Nanobody variants against a YlbF family regulator

The target was a YlbF family regulator from unclassified Spirochaetota.

Target sequence: MEKYEFIVEKARELARMIENNEITVRYRESVEKMKHDAVAQRLLAELVRIGGELNNISGTDAEMTTGKAELEMLKNEFDNNIIVKDHILAQKEYLDMIKMVQERIKNPEM

Starting nanobody, numbered sequentially along the chain: QVQLQESGGGLVQAGGSLRLSCTVSGRTFGNYVMGWFRQAAGKGREFVAAMADDLGFRYHTDSVKGRFTISKDSAKNTMYLQMNSLKPEDTAVYYCAHRGLGLALLWKLDKMNWGQGTQVTVSS

A model of the two together, with the target as the first chain:
Amino acid sequence: MEKYEFIVEKARELARMIENNEITVRYRESVEKMKHDAVAQRLLAELVRIGGELNNISGTDAEMTTGKAELEMLKNEFDNNIIVKDHILAQKEYLDMIKMVQERIKNPEM
Amino acid sequence: QVQLQESGGGLVQAGGSLRLSCTVSGRTFGNYVMGWFRQAAGKGREFVAAMADDLGFRYHTDSVKGRFTISKDSAKNTMYLQMNSLKPEDTAVYYCAHRGLGLALLWKLDKMNWGQGTQVTVSS
């Protein structure tokens, strides 16, 4: 038996508990909905494009103004798309749980 | 923090092919969006393609659709851009980019992690 086999086994148990948690289940269900929604897929592409192009330090003032206007239009589209909104909320809750677990491992005195 | 390193650029004749690689190191949690951008001399950075495997998401801009293919080898933590039927107008510095921690930060679009870039030059 390896020196740390018991610790690794406890890590596997934790992983199973996370995978079975309702937060994880809801997150995975939201992923499936996103996969099957063409509007959601297009919105993701646009957000990556605009985010990268606005992050480009060589853009002109006109390009920066146009990019900000496109961003505002996309935010409005998000406000009207329940699949994307539900996914963002489910993902946030999932990531918050993962972060809390990681923080407890790092600082177990809680 | 995610660290990105591009490779695979070079000089190629029009009609030729190249495969760019972006090796990802640092945080190994999945569920992030990765992409390729390019910047031709004197122009702004242009979106080329993006992916997030867990969402079944792959997108290519119209000018490269059918010619370029984004992909990932998860075992190697490497994203690829296969570029076929290259044209002189594809000449640019190509950057890989990463937006970490998933979609919860979509409305904070100003935080992209970038590689250093790799030059692609397509001669006629």

All structures and changes in binding came from computation, and none was measured.

The first variant carried Y59E in CDR2, where the tyrosine had rested against target A45. Swapped into the starting design, the first incumbent, Y59E was not predicted to alter binding. The glutamate still met target A45, although binder F57 lost contact with target Q41. The aromatic ring seemed dispensable here, but the swap was not kept.

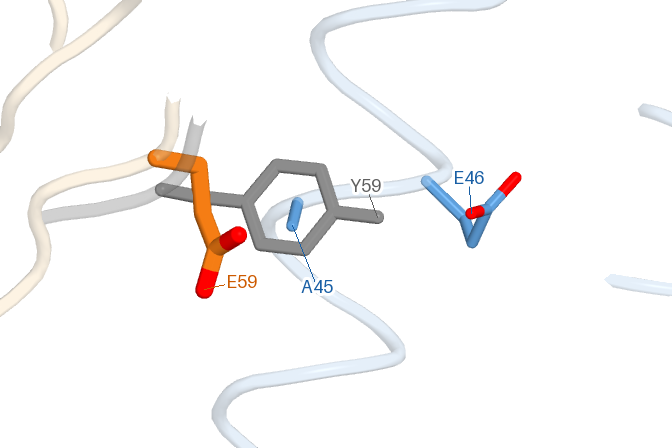
Y59E near target A45 and E46, with the old side chain gray, the new one orange and target residues blue. Here and below, any dashes link polar atoms that lie close in one sampled model; the text follows the consensus of the predictions, so the two can differ.

Next came L109I in CDR3, where the leucine had touched target L71. The binder bearing it was predicted to engage the target about as tightly as the incumbent, which stayed. The isoleucine met target L54 instead, while binder F47 gained target V48 and binder F37 lost target E53. One hydrophobic contact had probably just replaced another.

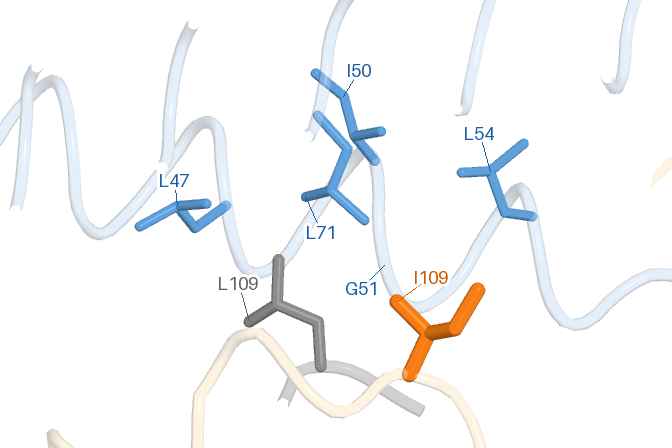
L109I with target L47, I50, G51, L54 and L71.

Y59I+L109R changed both positions, whose original residues lay against target A45 and L71, respectively. In the model, this binder stuck to the target much as before, and neither swap was kept. The isoleucine held target A45, the arginine found no steady partner, and binder F57 traded target Q41 for V48. This suggested that the leucine at 109 contributed little.

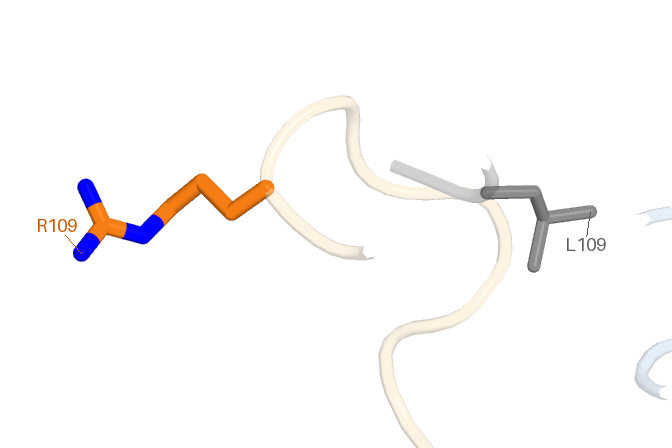
L109R, with the old binder laid onto the new pose and no target residue close enough to draw.

D54L+D110Y replaced two aspartates, one in CDR2 that grazed target Y27, V31 and K35, and one in CDR3 that grazed target N55. The pair tended to leave predicted binding alone and was set aside. Binder L54 settled against target V31, and binder Y110 lay against target N55 with a backbone hydrogen bond. The contacts did not explain why these additions brought no gain.

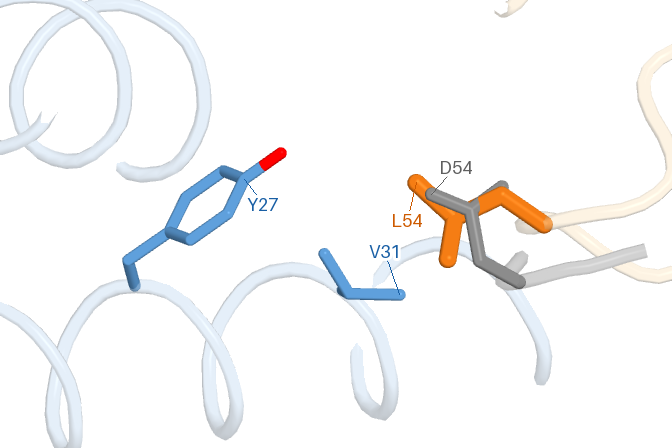
D54L beside target Y27 and V31.

D54Q+F57T altered the same CDR2 aspartate and a phenylalanine that had covered target Q41, L44 and A45. With the incumbent as the baseline, computed affinity stayed about level, so nothing was carried forward. Binder Q54 hydrogen-bonded to target Y27, and binder T57 to target Q41. Binder L55 also gained target L44, while binder W114 stopped packing against target N55. The new polar contacts may have offset the loss of the ring.

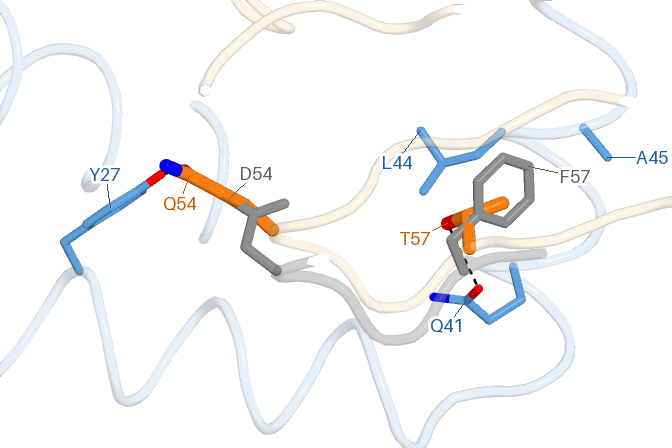
D54Q+F57T with target Y27, Q41, L44 and A45.

L109F+M112L changed CDR3 residues that had touched target L71 and N55, respectively. Bearing these swaps, the binder was predicted to bind with about unchanged strength, and the incumbent stood. The phenylalanine reached target L47, G51 and L71, but the leucine only brushed target G51, G52 and N55. The framework lost hydrogen bonds to target E53 and N55, which may have cancelled any benefit from the larger ring.

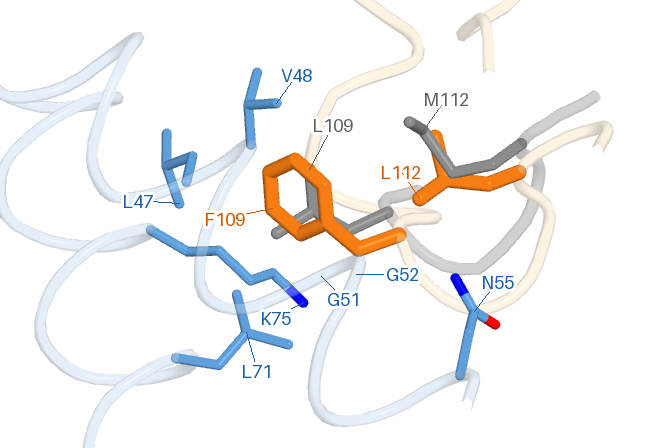
L109F+M112L with target L47, V48, G51, G52, N55, L71 and K75.

L55Y+Y59D lay in CDR2. The leucine had touched target V31 and made a backbone hydrogen bond to target Q41, while the old tyrosine lay on target A45. Swapped into the incumbent, the pair boosted predicted binding, and this variant became the incumbent. Binder Y55 kept the leucine's contacts, added target M34, L44 and H87, and hydrogen-bonded to that histidine. Binder D59 hardly reached target A45, and binder L103 lost its contact with target L44 and its bond to target Q91. The ring's fit in a largely hydrophobic patch was the likeliest cause, though the two swaps were not separated.

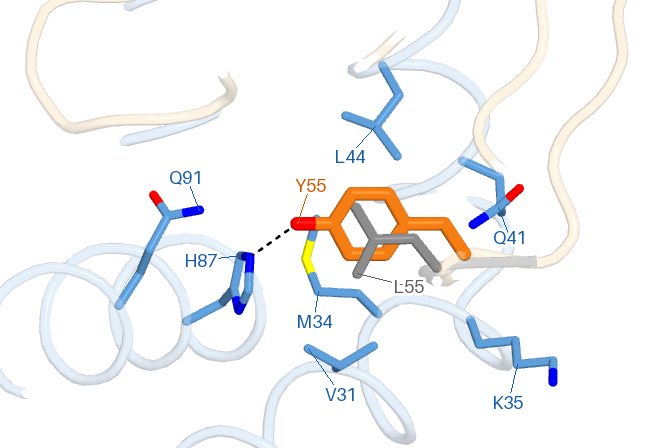
L55Y among target V31, M34, K35, Q41, L44, H87 and Q91.

A50S+D59W changed CDR2 residues that now only skimmed target V48 and A45, respectively. The resulting binder was expected to engage the target about as tightly as the incumbent and was not kept. The serine remained marginal, the tryptophan lay on target A45, and binder L103 regained its backbone bond to target Q91. Covering that alanine with a large ring apparently offered little.

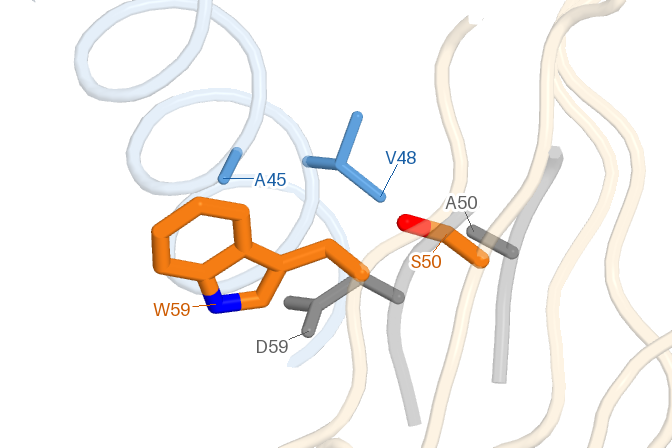
A50S+D59W near target A45 and V48.

Y55Q replaced the CDR2 tyrosine that lay among target V31, M34, L44 and H87. Put simply, the swap made the modelled binder stick less tightly, and it was dropped. The glutamine held no steady contact, the pose shifted, and hydrogen bonds to target Y27 and E53 disappeared, though some contacts formed elsewhere. A flexible amide probably could not replace the ring's broad nonpolar face.

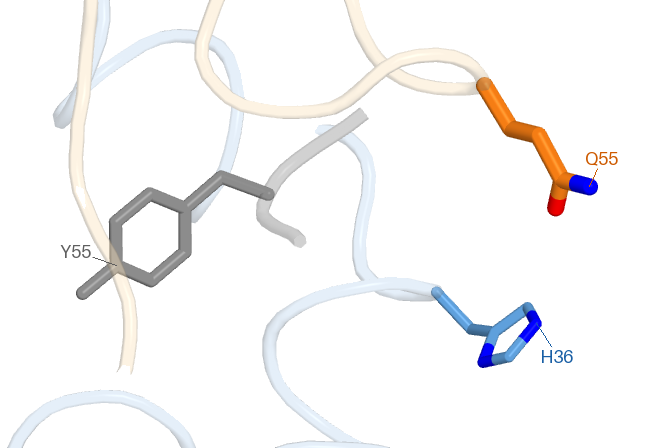
Y55Q with target H36, the old binder laid onto the new pose.

N31D+Y55F changed a CDR1 asparagine that hydrogen-bonded to target Y27 and removed the hydroxyl from the tyrosine bonded to target H87. Together they tended to leave computed binding where it was, so the incumbent stayed. The aspartate had no stable partner, while the phenylalanine kept target V31, M34 and H87 and the backbone bond to target Q41. Binder Y32 now bonded to target H87, and binder F29 and L101 reached target L95. The ring seemed to matter more than its hydroxyl, although these gains could have masked a cost.

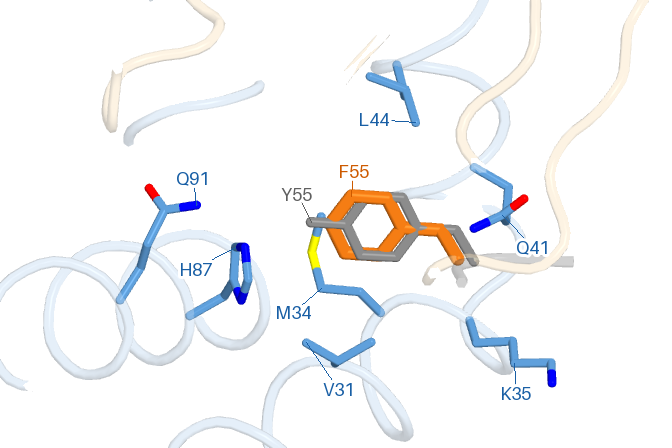
Y55F among target V31, M34, K35, Q41, L44, H87 and Q91.

V33I+L103E altered a CDR1 valine on target V48 and a CDR3 leucine on target I88. Relative to the incumbent, the pair lowered predicted affinity and was discarded. The isoleucine still met target V48, but the glutamate made no lasting contact. Putting a charge where a leucine had met a hydrophobic side chain was the more plausible cause, though neither swap was tried alone.

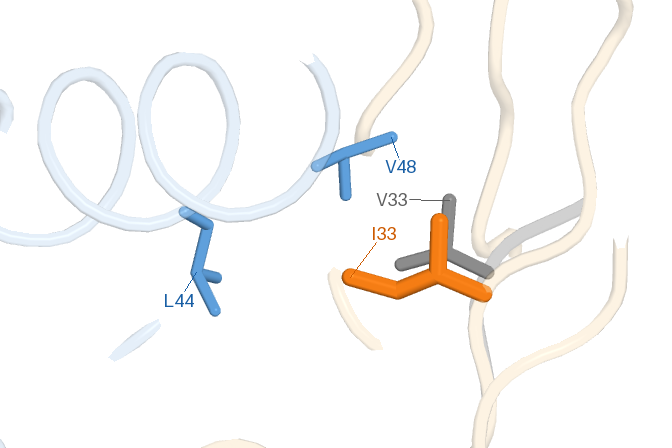
V33I beside target L44 and V48.

N31M+L106N replaced the CDR1 asparagine bonded to target Y27 and a CDR3 leucine resting on target L47. With these swaps, the binder was predicted to bind less strongly, and the incumbent remained. The methionine lay against target Y27 and V31 without the hydrogen bond, binder N106 had no steady contact, and binder A104 gained target I88. Lost hydrophobic cover on target L47 may have been responsible, but the missing bond could also have contributed.

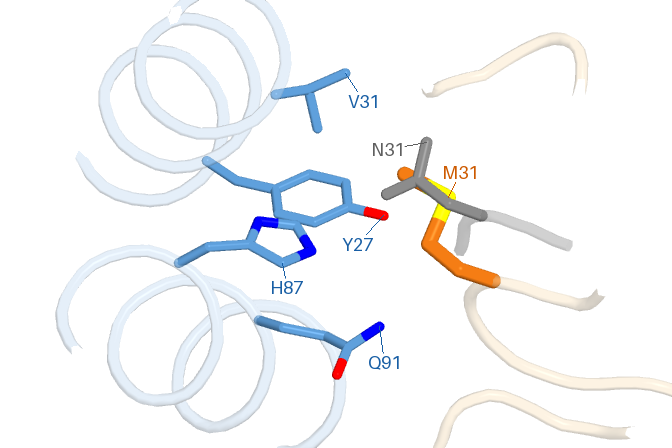
N31M with target Y27, V31, H87 and Q91.

Y55N put a short amide in place of the CDR2 ring that spanned target V31, M34, L44 and H87. Introduced into the incumbent, it severely impaired predicted binding and was rejected. No reliable pose emerged, so no new contacts could be assigned. Asparagine was presumably too small and too polar for this patch, in keeping with the glutamine result.

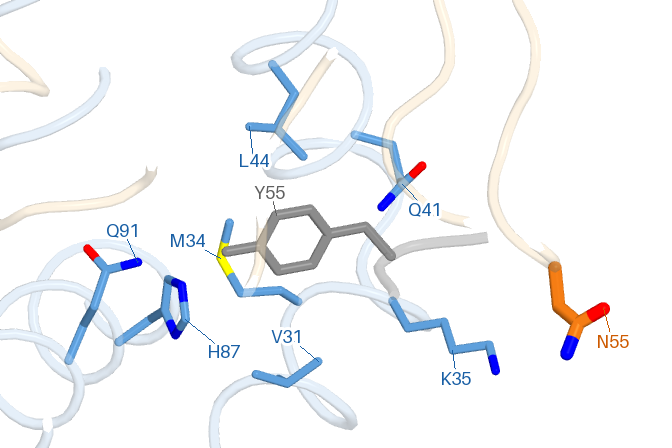
Y55N laid onto the earlier design's pose, with target V31, M34, K35, Q41, L44, H87 and Q91.

L103I+L109V changed two CDR3 leucines, the first on target I88 and the second on target L54 and L71. The binder bearing both was modelled as engaging the target about as tightly as the incumbent, which was retained. Binder I103 kept target I88 and added target F78, while binder V109 exchanged its packing for a backbone hydrogen bond to target N55. Both sites appeared to tolerate another aliphatic residue.

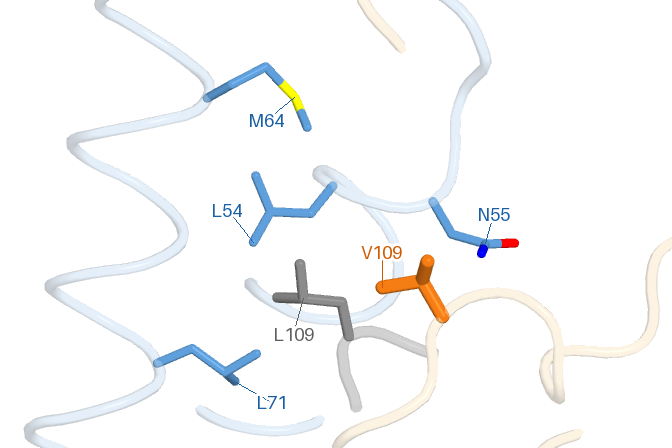
L109V with target L54, N55, M64 and L71.

D59I replaced the CDR2 aspartate that scarcely reached target A45. The swap tended to worsen predicted binding and was not kept. The isoleucine did pack against target A45, so the contacts did not explain the decline. Nor was there a simple penalty for hydrophobic residues here, since earlier paired swaps had introduced isoleucine and tryptophan without evident cost.

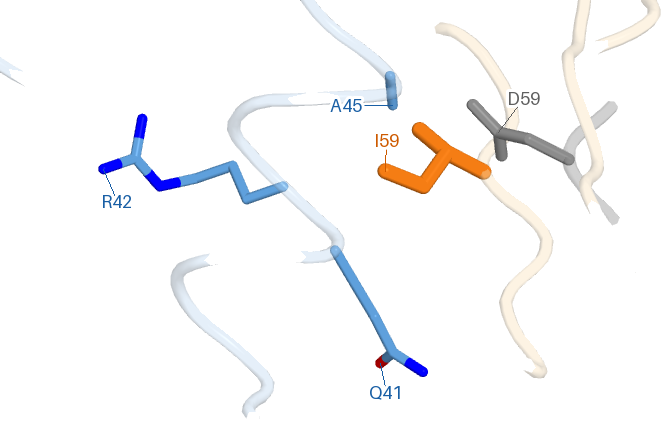
D59I near target Q41, R42 and A45.

L106I+M112Y altered the CDR3 leucine on target L47 and a methionine in the same loop that by now only grazed target G51, G52 and N55. Against the incumbent baseline, the pair raised computed affinity, and both swaps were carried forward. Binder I106 kept target L47 and added target F78 and I88. Binder Y112 lay over target G51 and G52 and hydrogen-bonded to the backbone of target V48 and G52. Glycines leave a helix's backbone exposed, which probably suited a flat ring with a hydroxyl, but either swap could have supplied the gain.

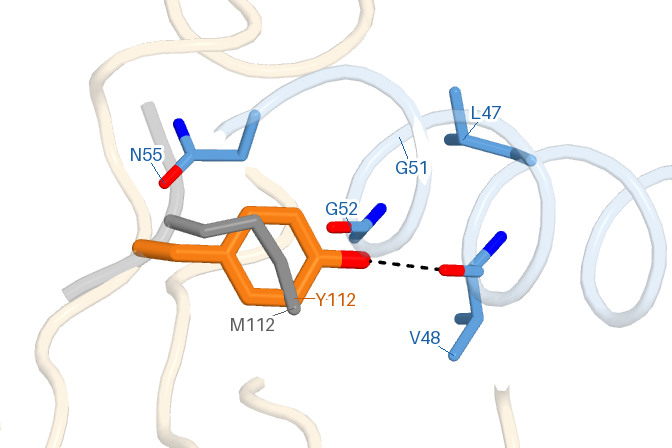
M112Y with target L47, V48, G51, G52 and N55.

G102E added a side chain to a CDR3 glycine that had lightly touched target Q91 and L95. Bearing this swap, the binder was predicted to bind more strongly and became the incumbent. The glutamate lay against target L95, and binder A104 reached target K92, although binder I106 lost target F78 and binder L109 lost target N55 and L71. The glutamate's methylenes probably supplied useful packing. Its charge may also have suited nearby target K99, though no salt bridge was seen.

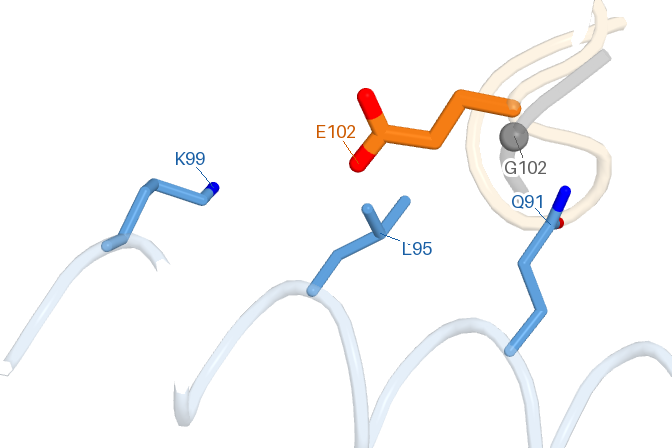
G102E with target Q91, L95 and K99.

Y55W enlarged the CDR2 ring that sat against target V31, M34, L44 and H87. This binder was expected to engage the target less tightly than the incumbent, so the tyrosine stayed. The tryptophan retained target L44 and H87 and the hydrogen bonds to target Q41 and H87, but lost target V31 and M34. Among other rearrangements, binder N31 lost its bond to target Q91. The indole seemed to fit the patch less well than a single ring.

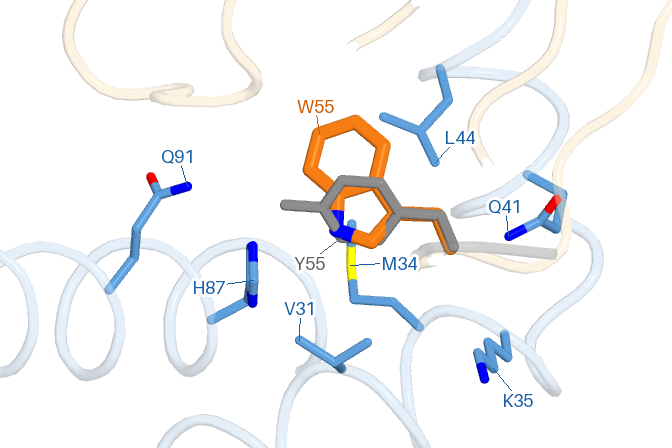
Y55W among target V31, M34, K35, Q41, L44, H87 and Q91.

N31L+Y55R replaced the CDR1 asparagine, now bonded to target Y27 and Q91, and the same CDR2 tyrosine. Swapped into the incumbent, the pair greatly impaired modelled binding and was dropped. The pose shifted, with binder R55 bonding to target H36 and binder L31 taking over target V31, M34 and L44. Binder F37 and F47 both lost target E53. A charged side chain was probably ill suited to the tyrosine's patch, although the leucine may have shared the blame.

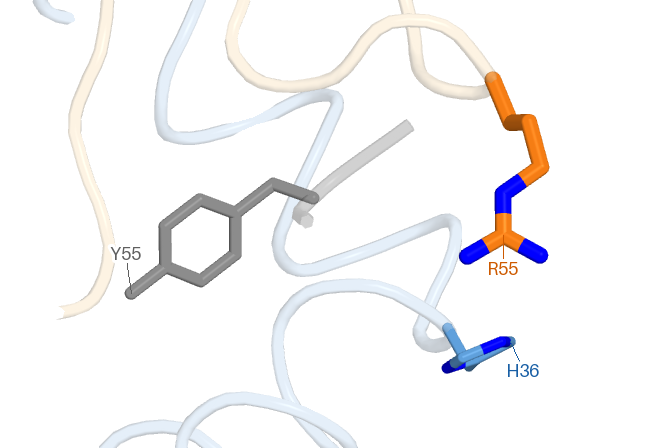
Y55R with target H36, the old binder laid onto the new pose.

The best design overall carried L55Y+Y59D+G102E+L106I+M112Y. It was predicted to bind far better than the starting nanobody, and its interface was modelled with moderate confidence.

Final sequence: QVQLQESGGGLVQAGGSLRLSCTVSGRTFGNYVMGWFRQAAGKGREFVAAMADDYGFRDHTDSVKGRFTISKDSAKNTMYLQMNSLKPEDTAVYYCAHRGLELALIWKLDKYNWGQGTQVTVSS

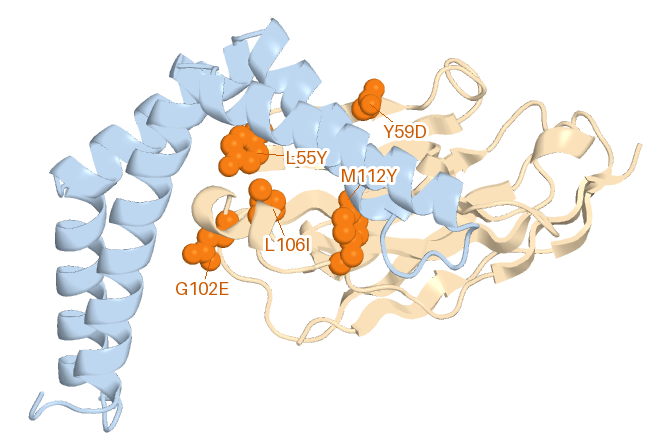
The whole final complex, with the target pale blue, the binder pale orange and side chains that differ from the start as orange spheres.

The predictions for this largely helical site most clearly favored a single aromatic ring at binder position 55, set against target V31, M34, L44 and H87. Tyrosine served there, and phenylalanine was tolerated in a paired swap. In CDR3, they favored glutamate at 102 against target L95, the only gain traced to one swap. They also favored isoleucine at 106 on target L47 together with tyrosine at 112 over target G51 and G52, and an aliphatic residue at 103 on target I88.

Around these positions, the final model retained binder N31 bonded to target Y27 and Q91, and binder W107 against target L47, L74, K75 and F78. Framework residues F37, F47 and W114 lay along the target stretch from R49 to N55. Neither they nor binder W107 were varied, so their importance was inferred only from contacts. Binder positions 54 and 109 accepted quite different side chains without predicted benefit.

The predictions argued against amides or tryptophan at binder position 55, and against replacing D59 with isoleucine. Less certainly, because each came with a second swap, they disfavored arginine at 55, glutamate at 103 and asparagine at 106. Extra contacts alone often changed nothing, and the favored designs matched the target's hydrophobic patches with side chains of suitable size and shape.